The starting design was a 112-residue nanobody aimed at a bacterial DapH/DapD/GlmU-related protein, and the model could not seat it on that target with any confidence. All structures and binding outcomes here were computed, not measured.

Target: MDLRLEVLKSEAAVLIGDNVKINDYCHIGAITTISIFDNCLIGSRVTIVDHEHGVYVDAVGSNLSHPDTPPDSRELKGSPITIESNSWLGEGVVVLSGVTIGEGSIIGANAVVTHSIPKYSIAVGVPAKVIKKFNFTSNTWEKT

Starting nanobody: EVQLVESGGGLVQAGGSLRLSCVASGINIEDNPLAWYRQPPGNERDWVATIHRSMTNYADSVKGRFTVSRDNAKNTLYLQMNSLEPEDTATYYCWDHVSRIWGQGTLVTVSS

Here is the predicted structure of the unmutated complex.
Amino acid sequence: MDLRLEVLKSEAAVLIGDNVKINDYCHIGAITTISIFDNCLIGSRVTIVDHEHGVYVDAVGSNLSHPDTPPDSRELKGSPITIESNSWLGEGVVVLSGVTIGEGSIIGANAVVTHSIPKYSIAVGVPAKVIKKFNFTSNTWEKT
Amino acid sequence: EVQLVESGGGLVQAGGSLRLSCVASGINIEDNPLAWYRQPPGNERDWVATIHRSMTNYADSVKGRFTVSRDNAKNTLYLQMNSLEPEDTATYYCWDHVSRIWGQGTLVTVSS
Repeated sequence: MDLRLEVLKSEAAVLIGDNVKINDYCHIGAITTISIFDNCLIGSRVTIVDHEHGVYVDAVGSNLSHPDTPPDSRELKGSPITIESNSWLGEGVVVLSGVTIGEGSIIGANAVVTHSIPKYSIAVGVPAKVIKKFNFTSNTWEKT
Repeated sequence: EVQLVESGGGLVQAGGSLRLSCVASGINIEDNPLAWYRQPPGNERDWVATIHRSMTNYADSVKGRFTVSRDNAKNTLYLQMNSLEPEDTATYYCWDHVSRIWGQGTLVTVSS
């Protein structure tokens, strides 16, 4: 298994629960916290990185990064990532900072997860969108 | 206002035990990844332990001696320190990964 695991700041952590399977060529990089709960299956070439270079979204008090600066010189900004129990991330999935993937959810291959995914959901695409949710009354995966 | 306040530090002899508390106000820490760090006199701040829900991880120097835990009803993070050694002497800080705030710290002194 060829895993690139990086804890890039002294206050950062990567927490991995029981029975987590991480396939080859994954990249997990933290400046805050990345938590992967029990029984998750992480496909090959998955990227889970809780940070980015610079700030590009308006917020009160934020200094937006200027395009004339070198990207590597820009301040790292991070937000925690949580992968809840029993989730399956397909091959080549990318999980962006601040995302929670809810319990029992499935992320289709090569999806880019830019926003949190509810529990018991199937999401696909770039950006990832929920296409099915499990209905416990009917015991079926229903289209949304 | 979000605030973390550590307590429970003090002077203890080698081999002794202490329990540190970190009380959070202004936030609910139930789901937050939380950590304990320590800063020995004249040294850098070192990671001690992290907890997120039931998942815990410890620095090698404290494994088997320290236990991190939480009481969600009291919005409080704990560090149980057993078999203390002089090298455990430090100011201990709690850290909330979500709000990215530190507490003010509580001093632990372990005498030989």

Residues are numbered sequentially along each chain, without an antibody numbering scheme. Every swap is in the nanobody, and "the parent" is the best design up to that point.

## Trial 1: Positions 33 and 100

Pro33Ile + Arg100Ile put branched hydrophobic side chains into CDR1 and CDR3, where neither original residue had a defined partner. With both applied, predicted binding was reduced. The placement stayed uncertain, so contacts offered no explanation.

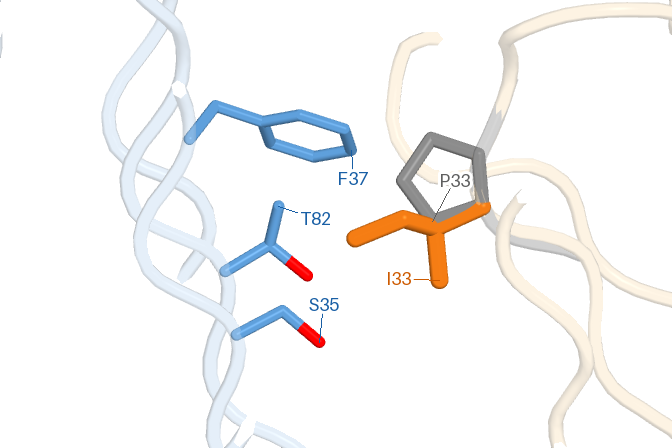
Pro33Ile near target Ser35, Phe37 and Thr82, with the old side chain overlaid in gray, the new one in orange and target residues in blue. These views use one predicted model apiece and draw its polar contacts as dashes; the discussion ignores those that don't recur across predictions.

## Trial 2: Position 50

Thr50Trp replaced a small CDR2 residue, also without assignable contacts, with a bulky aromatic. The computed outcome was a decline, and no reliable pose emerged.

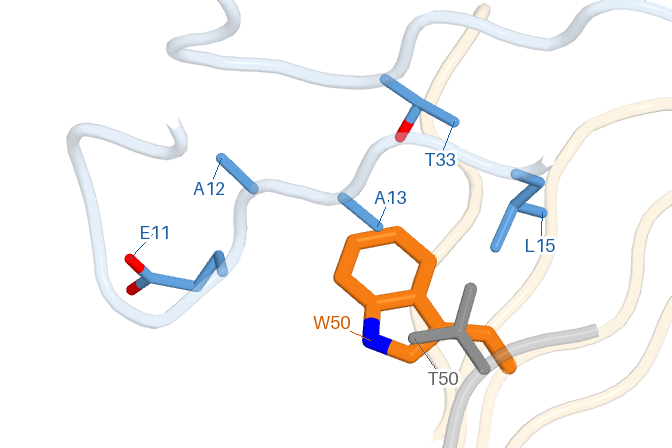
Thr50Trp with target Glu11, Ala13, Leu15 and Thr33.

## Trial 3: Position 53

Arg53Trp traded a CDR2 charge of unknown role for an aromatic ring. The variant ranked below the parent for predicted binding and remained unplaced.

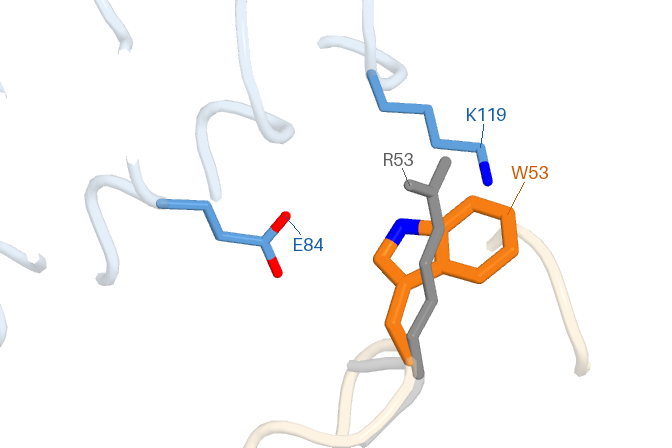
Arg53Trp with target Glu84 and Lys119, the old binder overlaid on the new pose.

## Trial 4: Positions 52 and 53

His52Gln + Arg53Val removed a ring and a charge from CDR2, neither with an established partner. Predicted affinity worsened, again without a dependable structure to interpret.

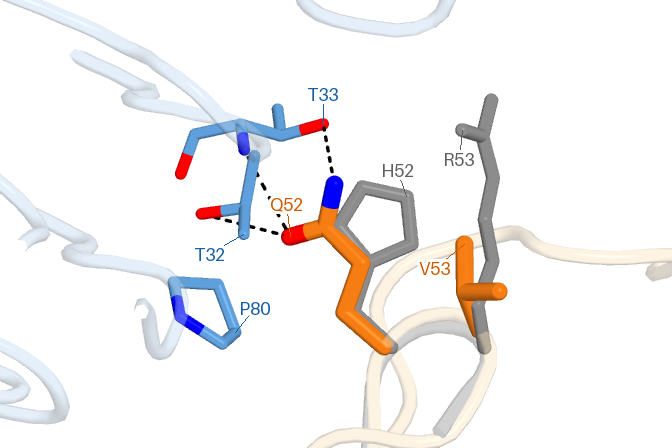
His52Gln + Arg53Val with target Thr32, Thr33 and Pro80.

## Trial 5: Position 100

Arg100Tyr exchanged the CDR3 arginine, whose contacts were unknown, for a polar aromatic. Binding was expected to weaken, and the pose was still unresolved.

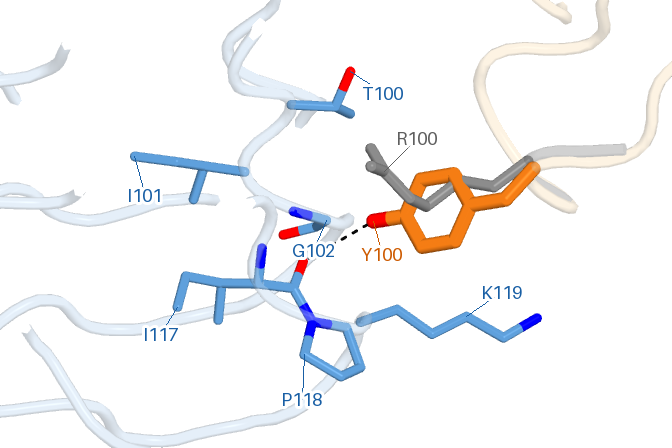
Arg100Tyr with target Thr100, Ile101, Ile117, Pro118 and Lys119.

## Trial 6: Positions 54 and 55

Ser54Lys + Met55Leu altered two CDR2 neighbors that had no defined contacts. The result was a predicted improvement, and this became the parent.

The nanobody now had a credible pose. Lys54 formed a salt bridge with target Asp38, while Leu55 lay against target Leu15, Ile16, Gly17 and Phe37. A positive charge beside a hydrophobic side chain plausibly matched this surface, where an acidic loop borders a nonpolar patch, although the two contributions could not be separated.

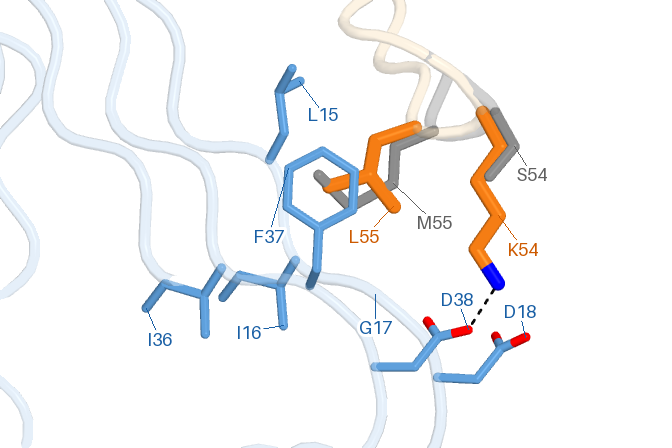
Ser54Lys + Met55Leu with target Leu15, Ile16, Gly17, Asp18, Phe37 and Asp38.

## Trial 7: Position 55

Leu55Ile changed only the branching of the side chain resting on target Leu15, Ile16, Gly17 and Phe37. Against the parent, it ranked far lower for predicted binding, and the defined pose was lost. Isoleucine is just as greasy but branches closer to the backbone, so the patch probably selected for shape as well as hydrophobicity.

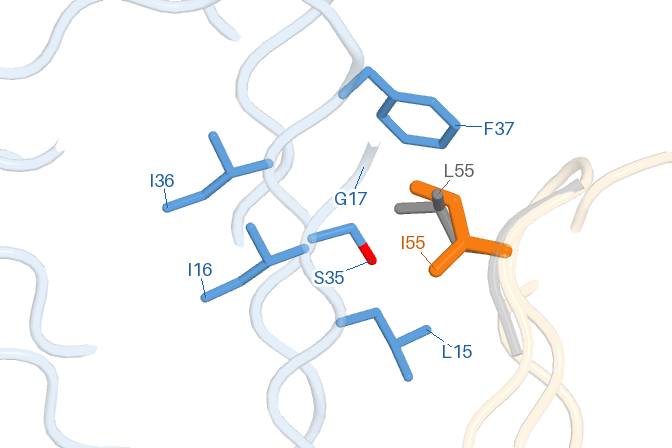
Leu55Ile, overlaid on the earlier pose, with target Leu15, Ile16, Gly17 and Phe37.

## Trial 8: Position 57

Asn57Phe replaced a CDR2 residue that hydrogen-bonded to the backbone of target Val14 and packed against Leu15. Modelled affinity fell, and the nanobody could no longer be placed reliably. The ring may have been too large to sit so near the target's backbone.

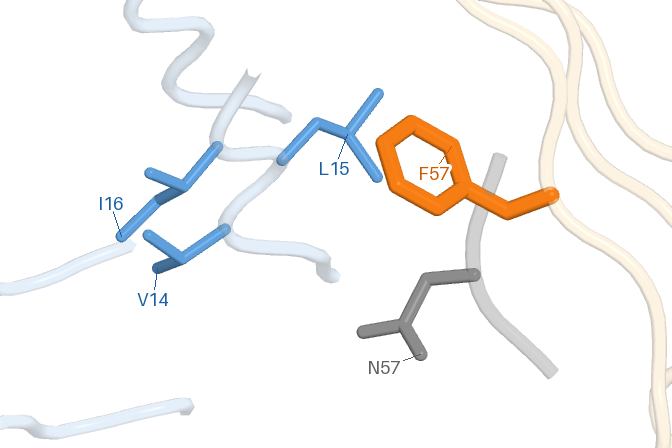
Asn57Phe with target Val14, Leu15 and Ile16.

## Trial 9: Positions 52 and 97

His52Trp + His97Gln changed two histidines. In CDR2, His52 hydrogen-bonded to target Ser35 and packed against Ser35, Phe37 and Thr82. In CDR3, His97 touched target Thr32 and hydrogen-bonded to Thr33.

With these swaps, predicted binding dropped sharply and the pose became uncertain. Tryptophan may have crowded a snug site, but the glutamine could also have been responsible.

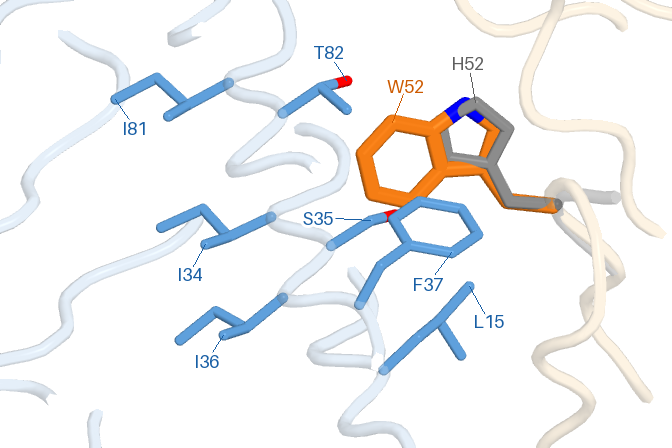
His52Trp, overlaid on the earlier pose, with target Leu15, Ser35, Phe37 and Thr82.

## Trial 10: Positions 57 and 100

Asn57Gly + Arg100Lys altered two residues that hydrogen-bonded to the target's backbone, Asn57 at Val14 and Arg100 at Gly78. Computed binding improved, and both swaps were carried forward.

Gly57 only grazed target Leu15 and Lys100 only brushed Ser79, so the contacts did not explain the gain. Glycine may have eased crowding or let the backbone relax, but neither swap was tested alone.

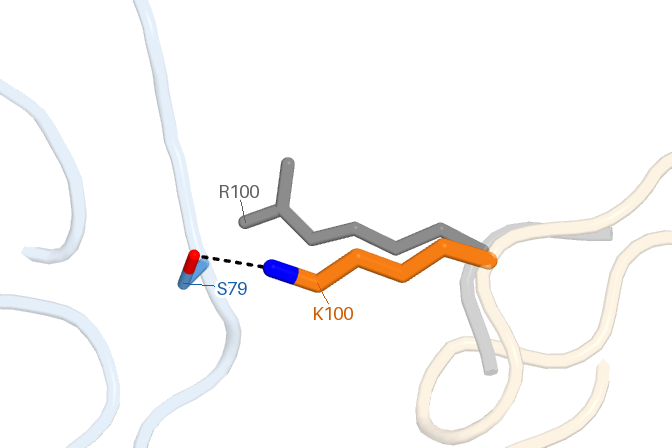
Arg100Lys with target Ser79, the old binder overlaid on the new pose.

## Trial 11: Positions 53 and 55

Arg53Glu + Leu55Arg changed an arginine that leaned on target Phe37 and salt-bridged to Glu84, and the leucine covering Leu15, Ile16 and Phe37. The variant ranked far below the parent in predicted binding, with no trustworthy pose. Either swap could account for that, since one would set an acid against an acid and the other a charge on a nonpolar patch.

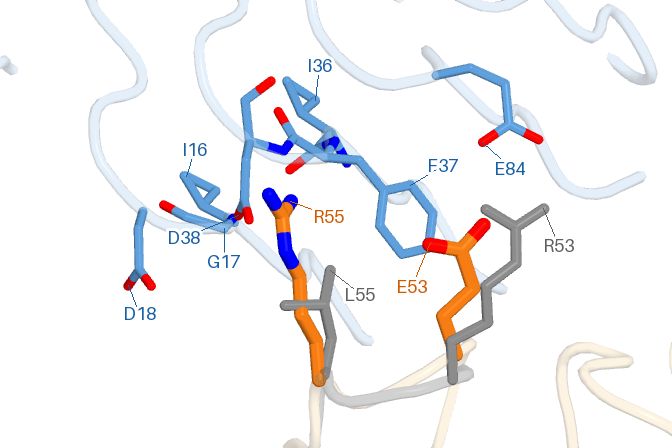
Arg53Glu + Leu55Arg, overlaid on the earlier pose, with target Ile16, Phe37, Asp38 and Glu84.

## Trial 12: Positions 53 and 100

Arg53Phe + Lys100Ser replaced the partner of target Phe37 and Glu84, along with a lysine lightly touching Ser79. Predicted affinity worsened greatly, and the placement became unreliable. Phenylalanine could in principle pack against Phe37 but could not pair with Glu84, making the missing charge a likely, though unisolated, cause.

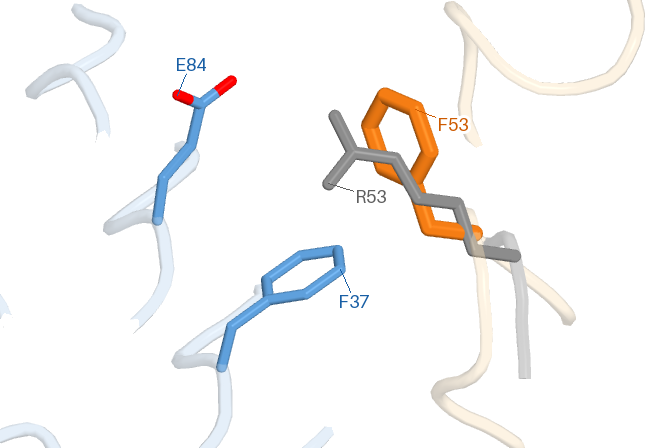
Arg53Phe with target Phe37 and Glu84.

## Trial 13: Positions 53 and 97

Arg53Lys + His97Asn kept a positive charge opposite target Glu84 and shortened the residue that packed against Thr32 and Thr33 and hydrogen-bonded to the latter. Binding was predicted to be much weaker, and no clear pose survived. Asparagine may have fallen short of the threonines, or lysine may have been an imperfect substitute for arginine.

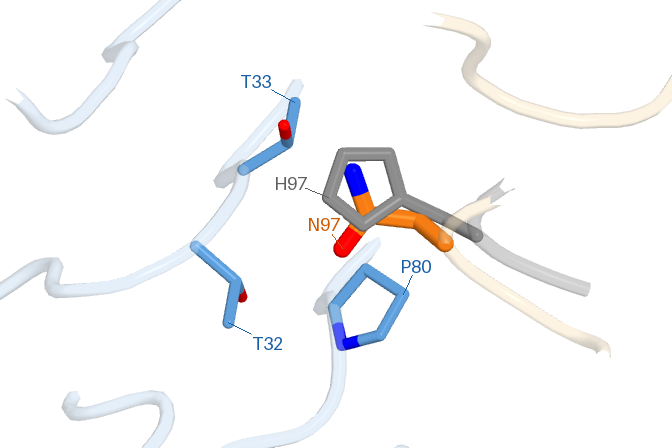
His97Asn, overlaid on the earlier pose, with target Thr32, Thr33 and Pro80.

## Trial 14: Position 97

His97Glu placed an acid where the histidine met target Thr32 and Thr33. The computed outcome was an improvement, making this the new parent.

Glu97 kept the packing against Thr32 and the hydrogen bond to Thr33, and added a second bond to the Thr33 backbone. A carboxylate can accept hydrogen bonds from both a hydroxyl and a backbone NH, which probably explained the advantage of this single swap.

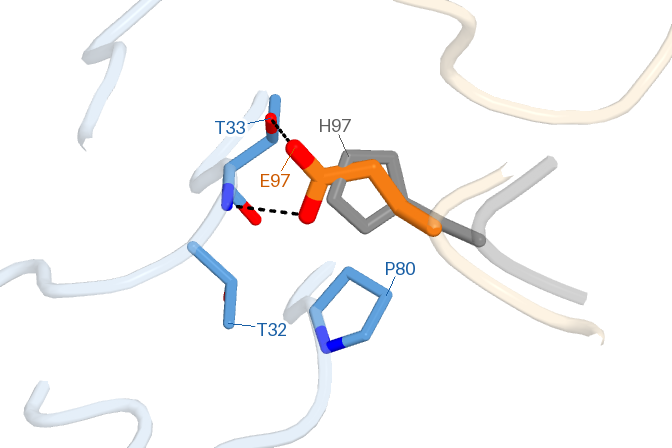
His97Glu with target Thr32, Thr33 and Pro80.

## Trial 15: Positions 52 and 100

His52Arg + Lys100Val replaced the histidine nestled among target Ser35, Phe37 and Thr82, and a lysine that now hydrogen-bonded to the Gly78 backbone. The variant ranked lower than the parent for predicted binding.

Arg52 hydrogen-bonded to Ser35 and Thr82 but lost the ring's packing, while Val100 made no consistent contact. Elsewhere, nanobody Tyr37 gained a bond to the target's Ser10 backbone and Thr50 reached Leu15, but Trp47 left Ala13 and Leu55 traded Ile16 for Ser35. The new contacts apparently did not make up for those lost.

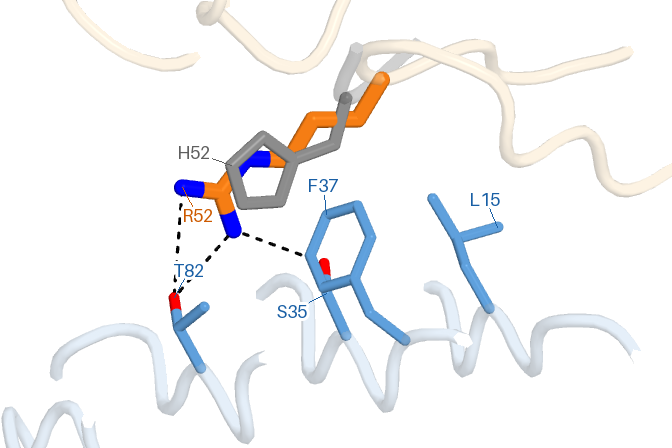
His52Arg with target Leu15, Ser35, Phe37 and Thr82.

## Trial 16: Positions 53 and 54

Arg53Lys + Lys54Arg exchanged two basic residues. Arg53 contacted target Phe37 and Glu84, and Lys54 by now bridged both Asp18 and Asp38. Modelled affinity declined.

Lys53 preserved the arginine's contacts, but Arg54 paired only with Asp38, and nanobody Thr50 lost touch with target Ala13. Lysine's compact tip may have fitted better between the two aspartates. That Lys53 allowed a defined pose here also cast some suspicion on Asn97 in trial 13.

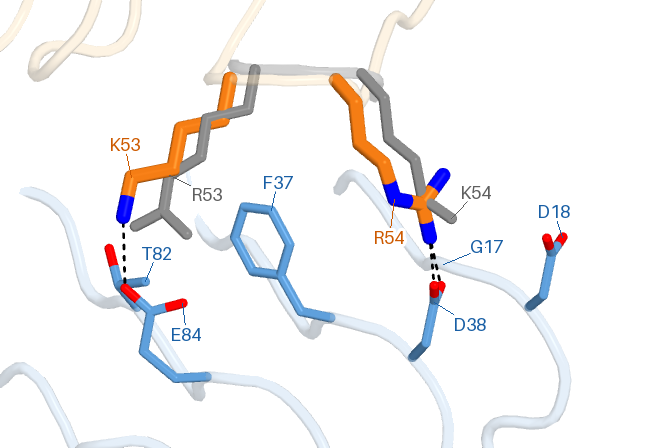
Arg53Lys + Lys54Arg with target Asp18, Phe37, Asp38 and Glu84.

## Trial 17: Position 57

Gly57Thr added a side chain where glycine just skimmed target Leu15. With it, predicted binding was reduced. Thr57 packed against Leu15, but framework Trp47 lost its contact with target Ala13. As with phenylalanine earlier, extra bulk here may have disturbed how the rest of the nanobody sat.

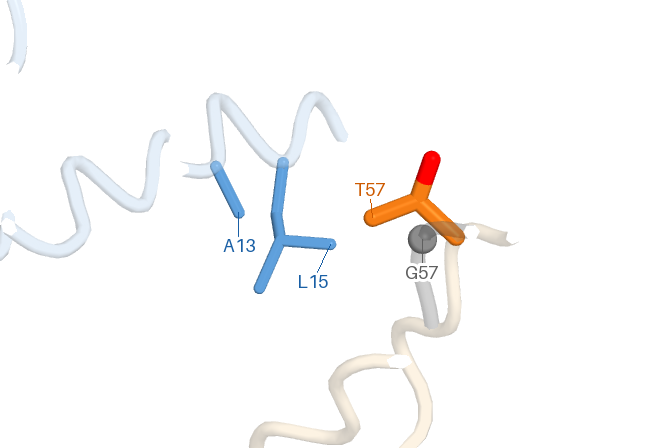
Gly57Thr with target Ala13 and Leu15.

## The overall best design

The best design came from trial 14 and carried Ser54Lys + Met55Leu + Asn57Gly + His97Glu + Arg100Lys. It ranked far above the start for predicted binding, with a moderately confident interface.

Final nanobody: EVQLVESGGGLVQAGGSLRLSCVASGINIEDNPLAWYRQPPGNERDWVATIHRKLTGYADSVKGRFTVSRDNAKNTLYLQMNSLEPEDTATYYCWDEVSKIWGQGTLVTVSS

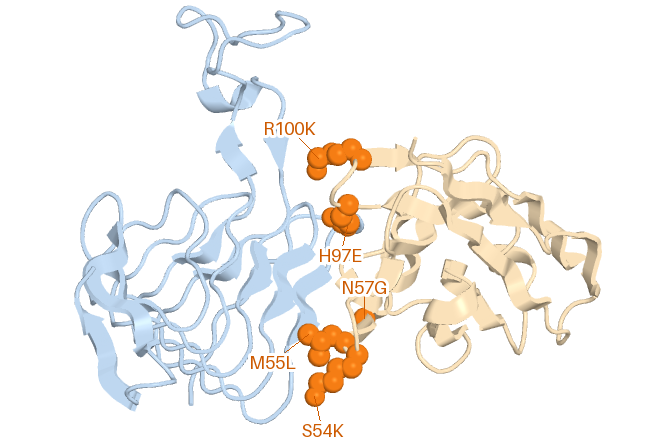
The final complex, with the target in pale blue, the nanobody in pale orange and side chains that differ from the start as orange spheres.

## What the target wants

The predictions favored an interface centered on CDR2. They preferred leucine at 55 on the target's Leu15, Ile16 and Phe37 patch, with positive charges alongside: Arg53 for target Glu84 and Lys54 for Asp18 and Asp38. His52 supplied both packing and a hydrogen bond at target Ser35, and position 57 did best as glycine.

In CDR3, they favored glutamate at 97 to engage target Thr33 through two hydrogen bonds and, less certainly, lysine at 100 to reach the Gly78 backbone. Unchanged residues completed the footprint: Pro33 on target Thr33 and Pro80, Thr50 on Ala13, and framework Tyr37 and Trp47 along Ser10, Glu11 and Ala13.

Single swaps argued against isoleucine at 55, added bulk at 57, and tryptophan at 50 or 53, although the last two were tried only before there was a defined pose. Paired swaps suggested keeping the charges at 53 and 100, keeping charge away from 55, and not enlarging 52. Even conservative changes lowered predicted binding, so this surface appeared to need the right shape as well as the right chemistry.